# Designing a minibinder for UPF0125 protein COA74_01000

The target is UPF0125 protein COA74_01000, from Pseudomonadota.

Target sequence: MIDVEIAYAQPDKQTLLILQVDKDCTAIEAVRLSGIVDEYPEINLQVAKLGIFSKACDNDYKLKAGDRVEIYRPLLADPKEIRKRRAAEMAAAKMAAKAATKKTLS

Starting binder: QRIRQAPLTADVYETLFVVYLINQGVEPPESDKEKKALKKLMADNFKDELKQFKNMSEKEQRKVAAKGMKELFKLYKKVFFPNQ

A model of the two together, with the target as the first chain:
């Protein structure tokens, strides 16, 4: 048995669950066992994306002790969301350096 | 074994914020430098609020956490994506 975490967040409600699963448990199996989908009916596991510590993973990824499974919304075909994501990716490295510089100067 | 909700510590709150960012279509911090910058941003702006969570009821914690997420999200975008 291993301890794992399941995380999902919406603007007005956020949940992180801790559960013990079999050592052979996969990411998607842990999500189903956690019952988090019952708390958030908008989660559709057929199209949701899973990740481990902010990195995408396959549904059948075999969990390790201490892993945190994160549930992401599926990629939307909405051009605004796609452009927003691209802009965020391009700016992230610059922003981390700029934020560190700004805090040092204050 | 039991399934339980994690208490709202600083680490739990940071985790939930990162998932919140992704679900809002905002890329989370990726490099170690970016992750440290987020931790510093949270500490500089929300340290006292995070300390008060354990003194609150669960209902109060959820309300304060959700409001704090929205404020942190605005601050994160302003600092990490100032051209947005």
């Amino acid at each position: 048995m291993i301890d794992v975490e399941i995380a999902y967040a919406q603007p007005d409600k956020q949940t992180l669950l801790i559960l013990q699963v079999d050592k052979d448990c996969t990411a998607i199996e842990a999500v189903r066992l956690s019952g988090i989908v019952d708390e958030y009916p908008e989660i559709n596991l057929q199209v949701a994306k899973l990740g481990i510590f902010s990195k995408a993973c396959d549904n059948d990824y075999k969990l390790k002790a201490g892993d945190r499974v994160e549930i992401y919304r599926p990629l939307l075909a909405d051009p605004k969301e796609i452009r927003k994501r691209r802009a965020a990716e391009m700016a992230a490295a610059k922003m981390a350096a700029k934020a560190a510089t700004k805090k040092t100067l204050s | 074994q039991r399934i339980r909700q994690a208490p709202l510590t600083a680490d739990v709150y940071e985790t939930l914020f990162v998932v919140y960012l992704i679900n809002q279509g905002v890329e989370p911090p990726e490099s170690d430098k970016e992750k440290k910058a987020l931790k510093k941003l949270m500490a500089d702006n929300f340290k006292d609020e995070l300390k008060q969570f354990k003194n609150m009821s669960e209902k109060e914690q959820r309300k304060v956490a959700a409001k704090g997420m929205k404020e942190l999200f605005k601050l994160y975008k302003k600092v990490f994506f100032p051209n947005q």

Every structure here is computed, and every gain or loss in binding is a prediction, not a measurement.

## The rim and the first helix

The first mutant, G25N/L41F/K70H/Q84G, leaves predicted binding about the same. The binder's K70 rests against target P11, which histidine only grazes, and binder A66 loses contact with target D12. Binder N25 brushes the target, while positions 41 and 84 stay clear. The starting design remains the running best.

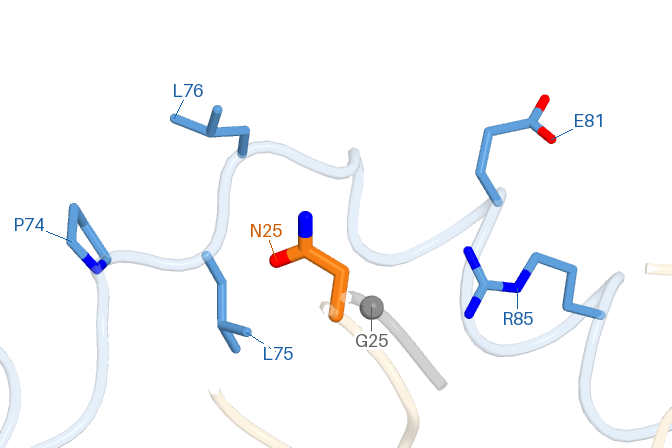
G25N near target L75 and R85, with the old side chain gray, the new one orange and target residues blue. Each close-up shows one of several predicted models, with close polar atoms joined by dashes; a bond that most other predictions lack is treated as absent in the text.

R4K/L16V gives a predicted loss and is dropped. Lysine preserves position 4's hydrogen bond to target I18, which runs between backbones. The binder's L16 lies across target Q14, T15 and L16, but the shorter valine misses T15. Reduced reach may be the cost, though neither substitution is tested alone.

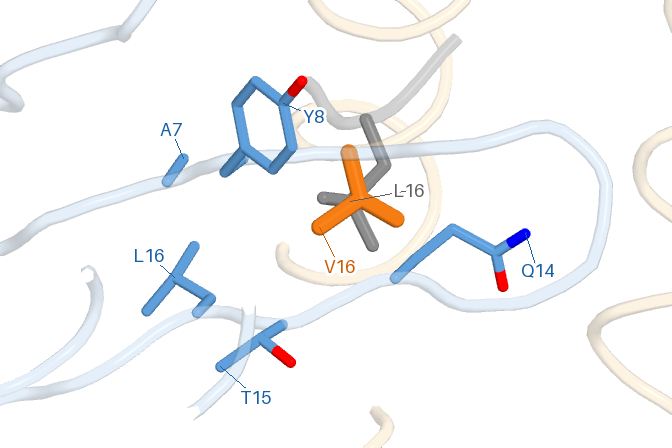
Binder L16V beside target Q14, T15 and L16.

With R2S/P82S, the prediction hardly moves, and the running best stands. Serine at position 2 skims target I18, L19 and Q20 just as arginine does, and position 82 makes no lasting contact either way.

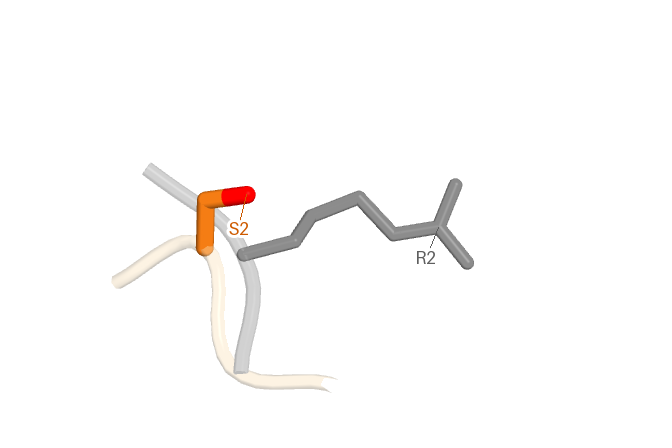
R2S, with no target residue close enough to draw.

R2N/N23W brings a predicted gain and becomes the running best. Position 2 remains peripheral. On the binder's first helix, N23 hydrogen-bonds to the backbone of target A9, I71 and R73. Tryptophan trades those bonds for one to target Y8 and spreads over Y8, Q10, P11 and R73, while its backbone still bonds to R73. The binder also shifts, letting its D11 backbone bond to target R68. The broad aromatic ring is the likelier contributor, since it covers surface that asparagine cannot.

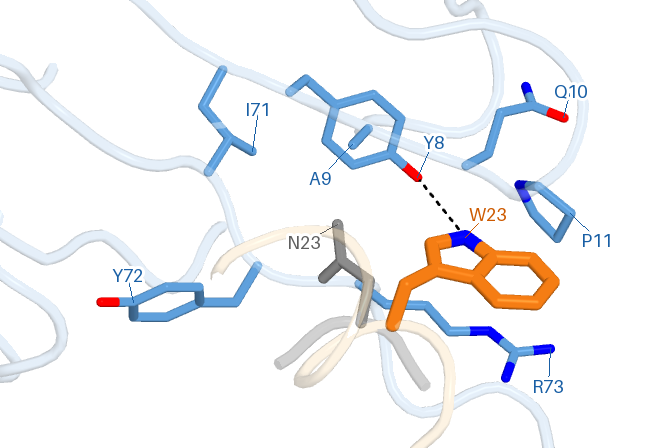
N23W among target Y8, Q10, P11 and R73.

N2S/A6S/L16M/A65E produces a large predicted loss and is discarded. The binder can no longer be placed reliably, so its new contacts are unknown. In the running best, binder A6 and L16 both lean on target L16. A polar serine or a more flexible methionine could unsettle that hydrophobic patch, but the new charge at position 65 is also a suspect.

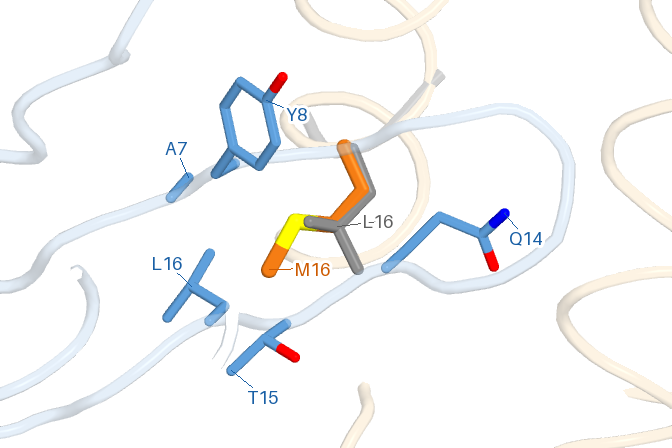
Binder L16M, overlaid on the earlier pose, near target Q14, T15 and L16.

## The paired strand and the neighboring helix

Q5L, on the binder's strand, yields a predicted gain and is carried forward. Glutamine and leucine both make only glancing contact with target T15, L16 and L17, so the contacts do not explain the result. A nonpolar side chain may simply suit this leucine-rich stretch.

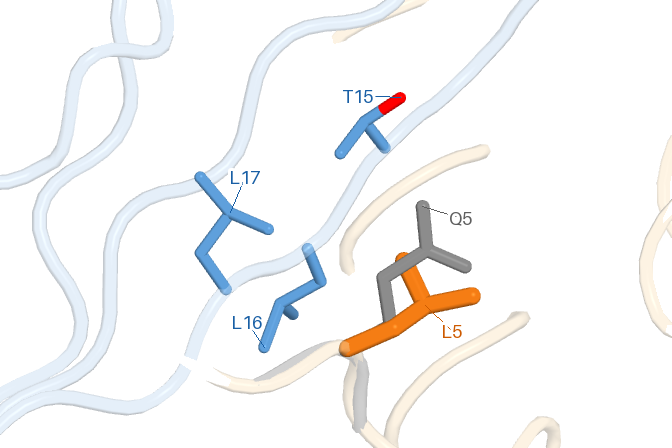
Q5L alongside target T15, L16 and L17.

For L5Q/W23N/M42I/A43L, the result is a predicted loss, so L5 and W23 stay. Asparagine recovers bonds to the backbone of target A9 and R73 but gives up the ring's contacts with Y8, Q10 and P11. Hydrogen bonds from binder D11 to target R68 and binder R62 to target T15 also disappear. Positions 42 and 43 sit off the interface, which points toward the two reversions.

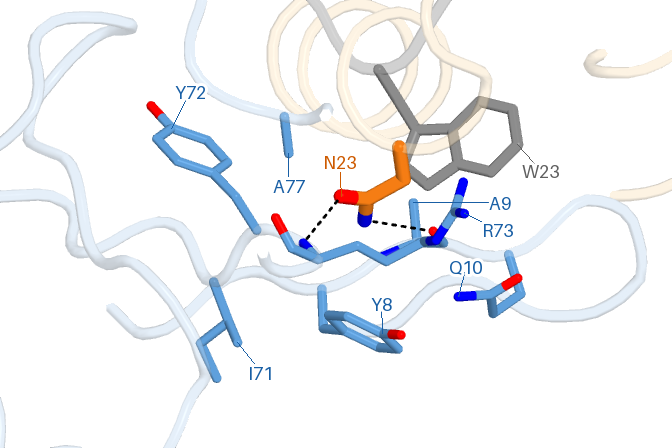
W23N near target Y8, A9, Q10 and R73.

R4E/L5V/V19I/M69A comes out as a large predicted loss and is set aside. No dependable arrangement of the complex emerges. The substitutions reverse a charge beside target I18, shorten the binder's L5, add bulk against target Y8, A9 and E70, and trim the methionine that meets target Q14. Any of these could matter.

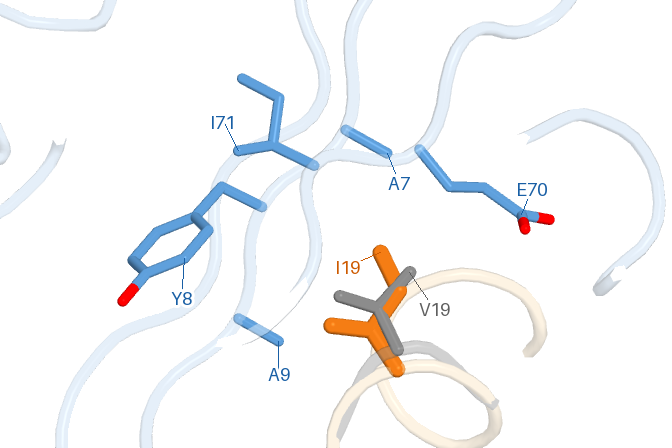
V19I, overlaid on the earlier pose, beside target Y8, A9 and E70.

Y13L/T15E/K33D/M42T registers a predicted gain, and all four substitutions enter the running best. Of these positions, only 15 engages the target. Its threonine hydrogen-bonds to target R68, whereas glutamate forms a salt bridge with that arginine, and binder D11 loses its own links to it. The new pairing plausibly outweighs repulsion from nearby target E5. Binder I22 also picks up target S54, and binder W23 reaches target A9, so the other substitutions may help indirectly.

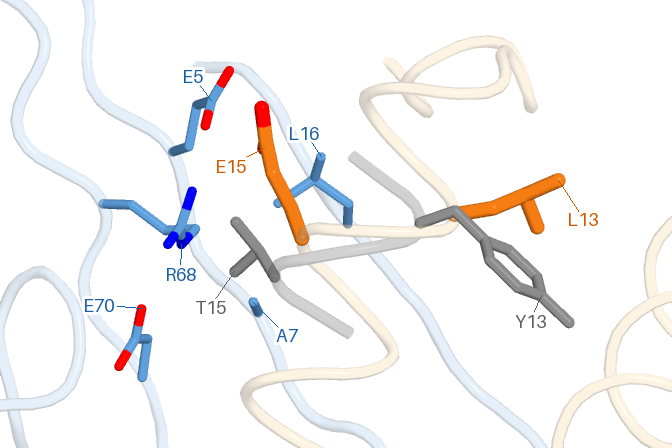
T15E and Y13L, with target E5, L16 and R68.

## The third helix and the surface around target Y8

A65P, in the binder's third helix, causes a large predicted loss and is not kept. Like alanine, proline only brushes target Q14. Binder A66 gains a backbone hydrogen bond to that residue, but farther away binder W23 loses its hold on target Y8, and binder I3 parts from target L17. Proline lacks the backbone NH that a helix uses, so a local distortion may spread across the interface.

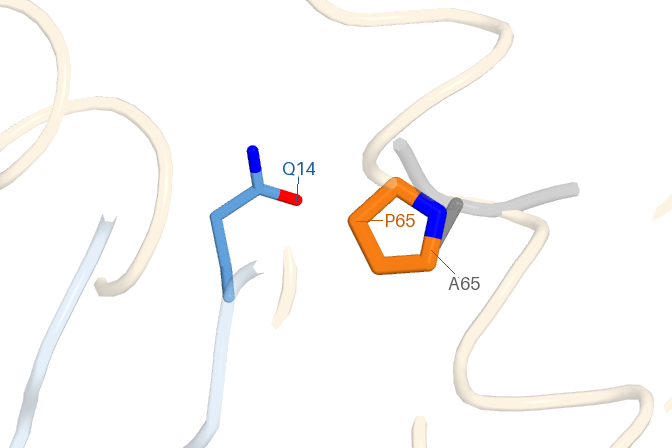
A65P near target Q14, with the earlier binder overlaid on the new pose.

E15T/V19T/A66E/M69I leads to a large predicted loss, leaving the running best unchanged. Its modeled placement is too uncertain to read. Threonine at 15 cannot form the salt bridge with target R68, and at 19 it replaces a nonpolar contact with a more polar group. Binder E66 would bring an acid next to target D12, while I69 reshapes the side chain facing target Q14. These effects cannot be separated.

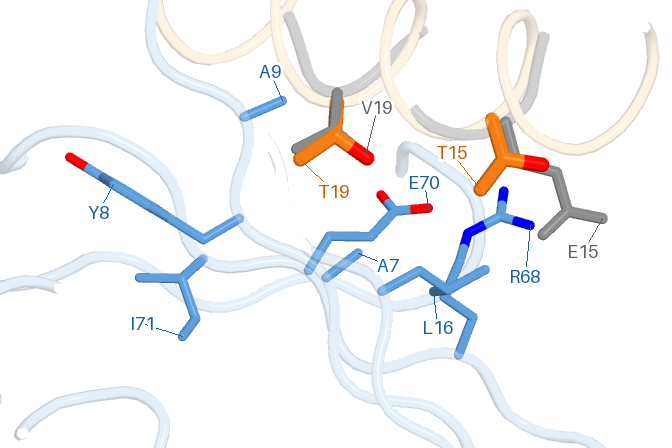
E15T and V19T, overlaid on the earlier pose, near target A9, R68 and E70.

W23V/E27N also shows a large predicted loss and is dropped. Position 27 has no persistent contact before or after. Valine at 23 sits against target Y72 and R73, abandoning the stretch from Y8 to P11 along with tryptophan's hydrogen bonds. Together with the asparagine mutants, this suggests that the site rewards a side chain long enough to span both target segments.

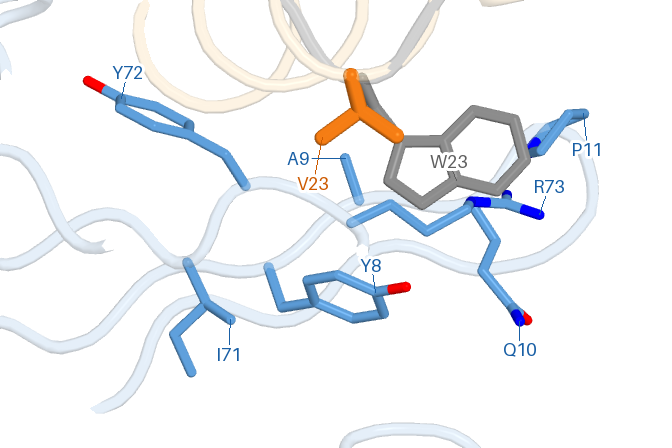
W23V amid target Y8, P11, Y72 and R73.

## The edges near target Y72 and Q14

The outcome for R4M/L5Q/I22L/E27W is a large predicted loss, and nothing carries forward. Without a trustworthy structure, the cause is open. The mutant undoes the favorable Q5L, removes a positive charge beside target I18, changes the branching against target S54 and Y72, and adds a bulky ring to a loop.

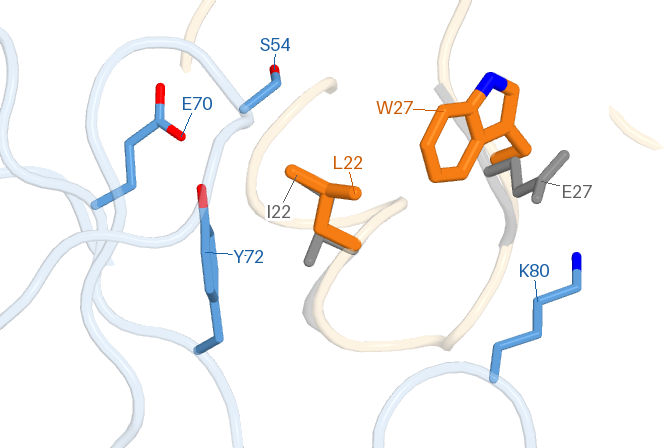
E27W and I22L, overlaid on the earlier pose, with target S54, Y72 and K80.

A65F incurs a large predicted loss, so alanine stays. Phenylalanine makes fuller contact with target Q14 than alanine does. Meanwhile, binder R62 settles against target K13 and exchanges its hydrogen bond to target T15 for one to the backbone of Q14. More contact evidently does not guarantee better predicted binding.

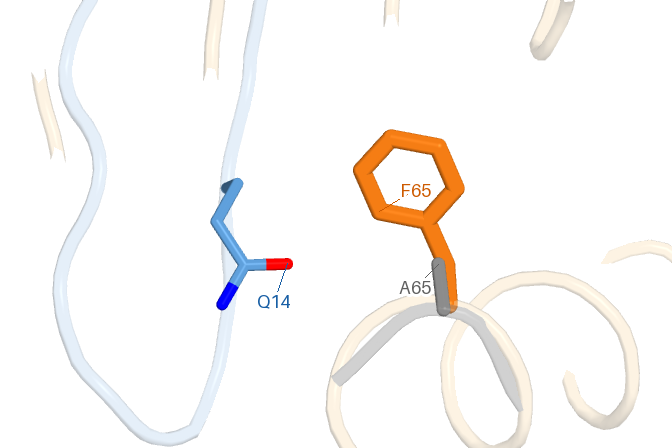
A65F beside target Q14, with the earlier binder overlaid on the new pose.

A65L is predicted to be roughly neutral and is not adopted. Leucine also presses against target Q14, and binder R62 gains the same contacts as in the phenylalanine mutant, but here its bond to target T15 survives. That bond, or the difficulty of fitting a rigid ring, may account for the difference.

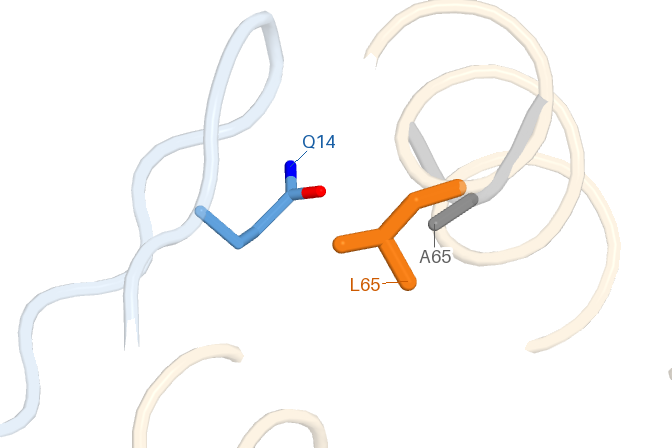
A65L next to target Q14, with the earlier binder overlaid on the new pose.

L5H/I22L returns a predicted loss and is set aside. Histidine engages more than leucine does, lying against target L17 and hydrogen-bonding to target E39, while binder L22 retains target S54 and Y72. However, binder I3 loses target L17, and binder W23, though now touching target Y72, loses its bond to Y8 and contact with A9. Disturbing these neighbors may cost more than histidine adds, and either substitution could be responsible.

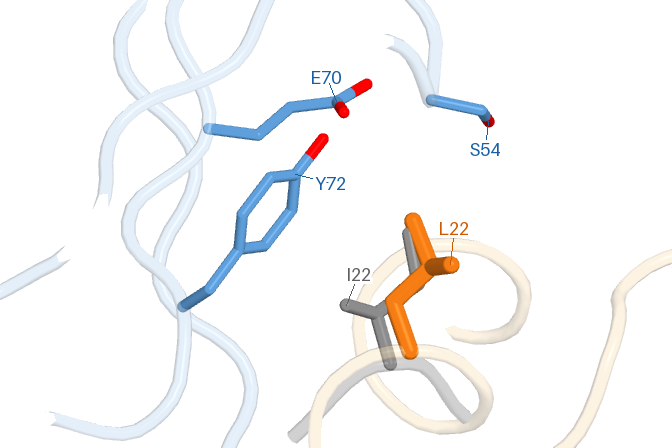
I22L with target S54, E70 and Y72.

## The interface as a whole

The overall best design carries R2N/Q5L/Y13L/T15E/N23W/K33D/M42T. It shows a large predicted gain over the start, with a confidently modeled interface.

Final sequence: QNIRLAPLTADVLEELFVVYLIWQGVEPPESDDEKKALKKLTADNFKDELKQFKNMSEKEQRKVAAKGMKELFKLYKKVFFPNQ

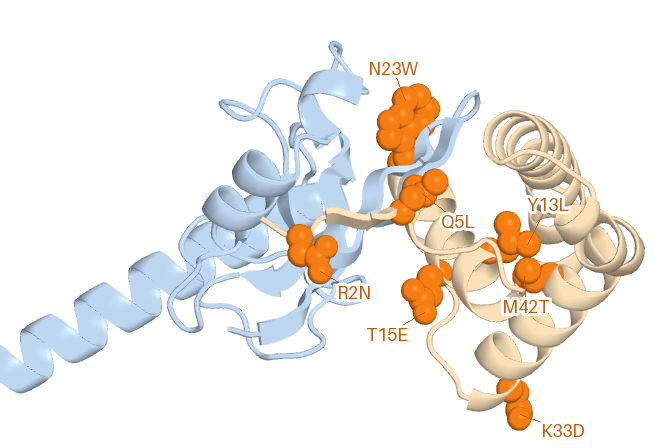
The final complex, with the target pale blue, the binder pale orange and side chains that differ from the start as orange spheres.

The predictions favor a binder that pairs its backbone, at positions 4 and 6, with target I18 and L16, and surrounds that pairing with nonpolar side chains at 3, 6, 12 and 16. Leucine is preferred to glutamine at 5. Along the first helix, the favored design has an acid at 15 for target R68, a compact valine at 19, isoleucine at 22, and a large, hydrogen-bonding aromatic at 23 that bridges target Y8 through P11 and R73. These helix preferences are inferred from combined substitutions.

On the third helix, binder R62, A66, M69 and K70 meet the target's P11 to T15 stretch, with salt bridges from R62 to target E39 and K70 to target D12. Position 65 accepts alanine or leucine. The predictions argue against proline or phenylalanine there and, less directly, against smaller side chains at 16 or 23 and new contacts that displace those of binder I3 and W23.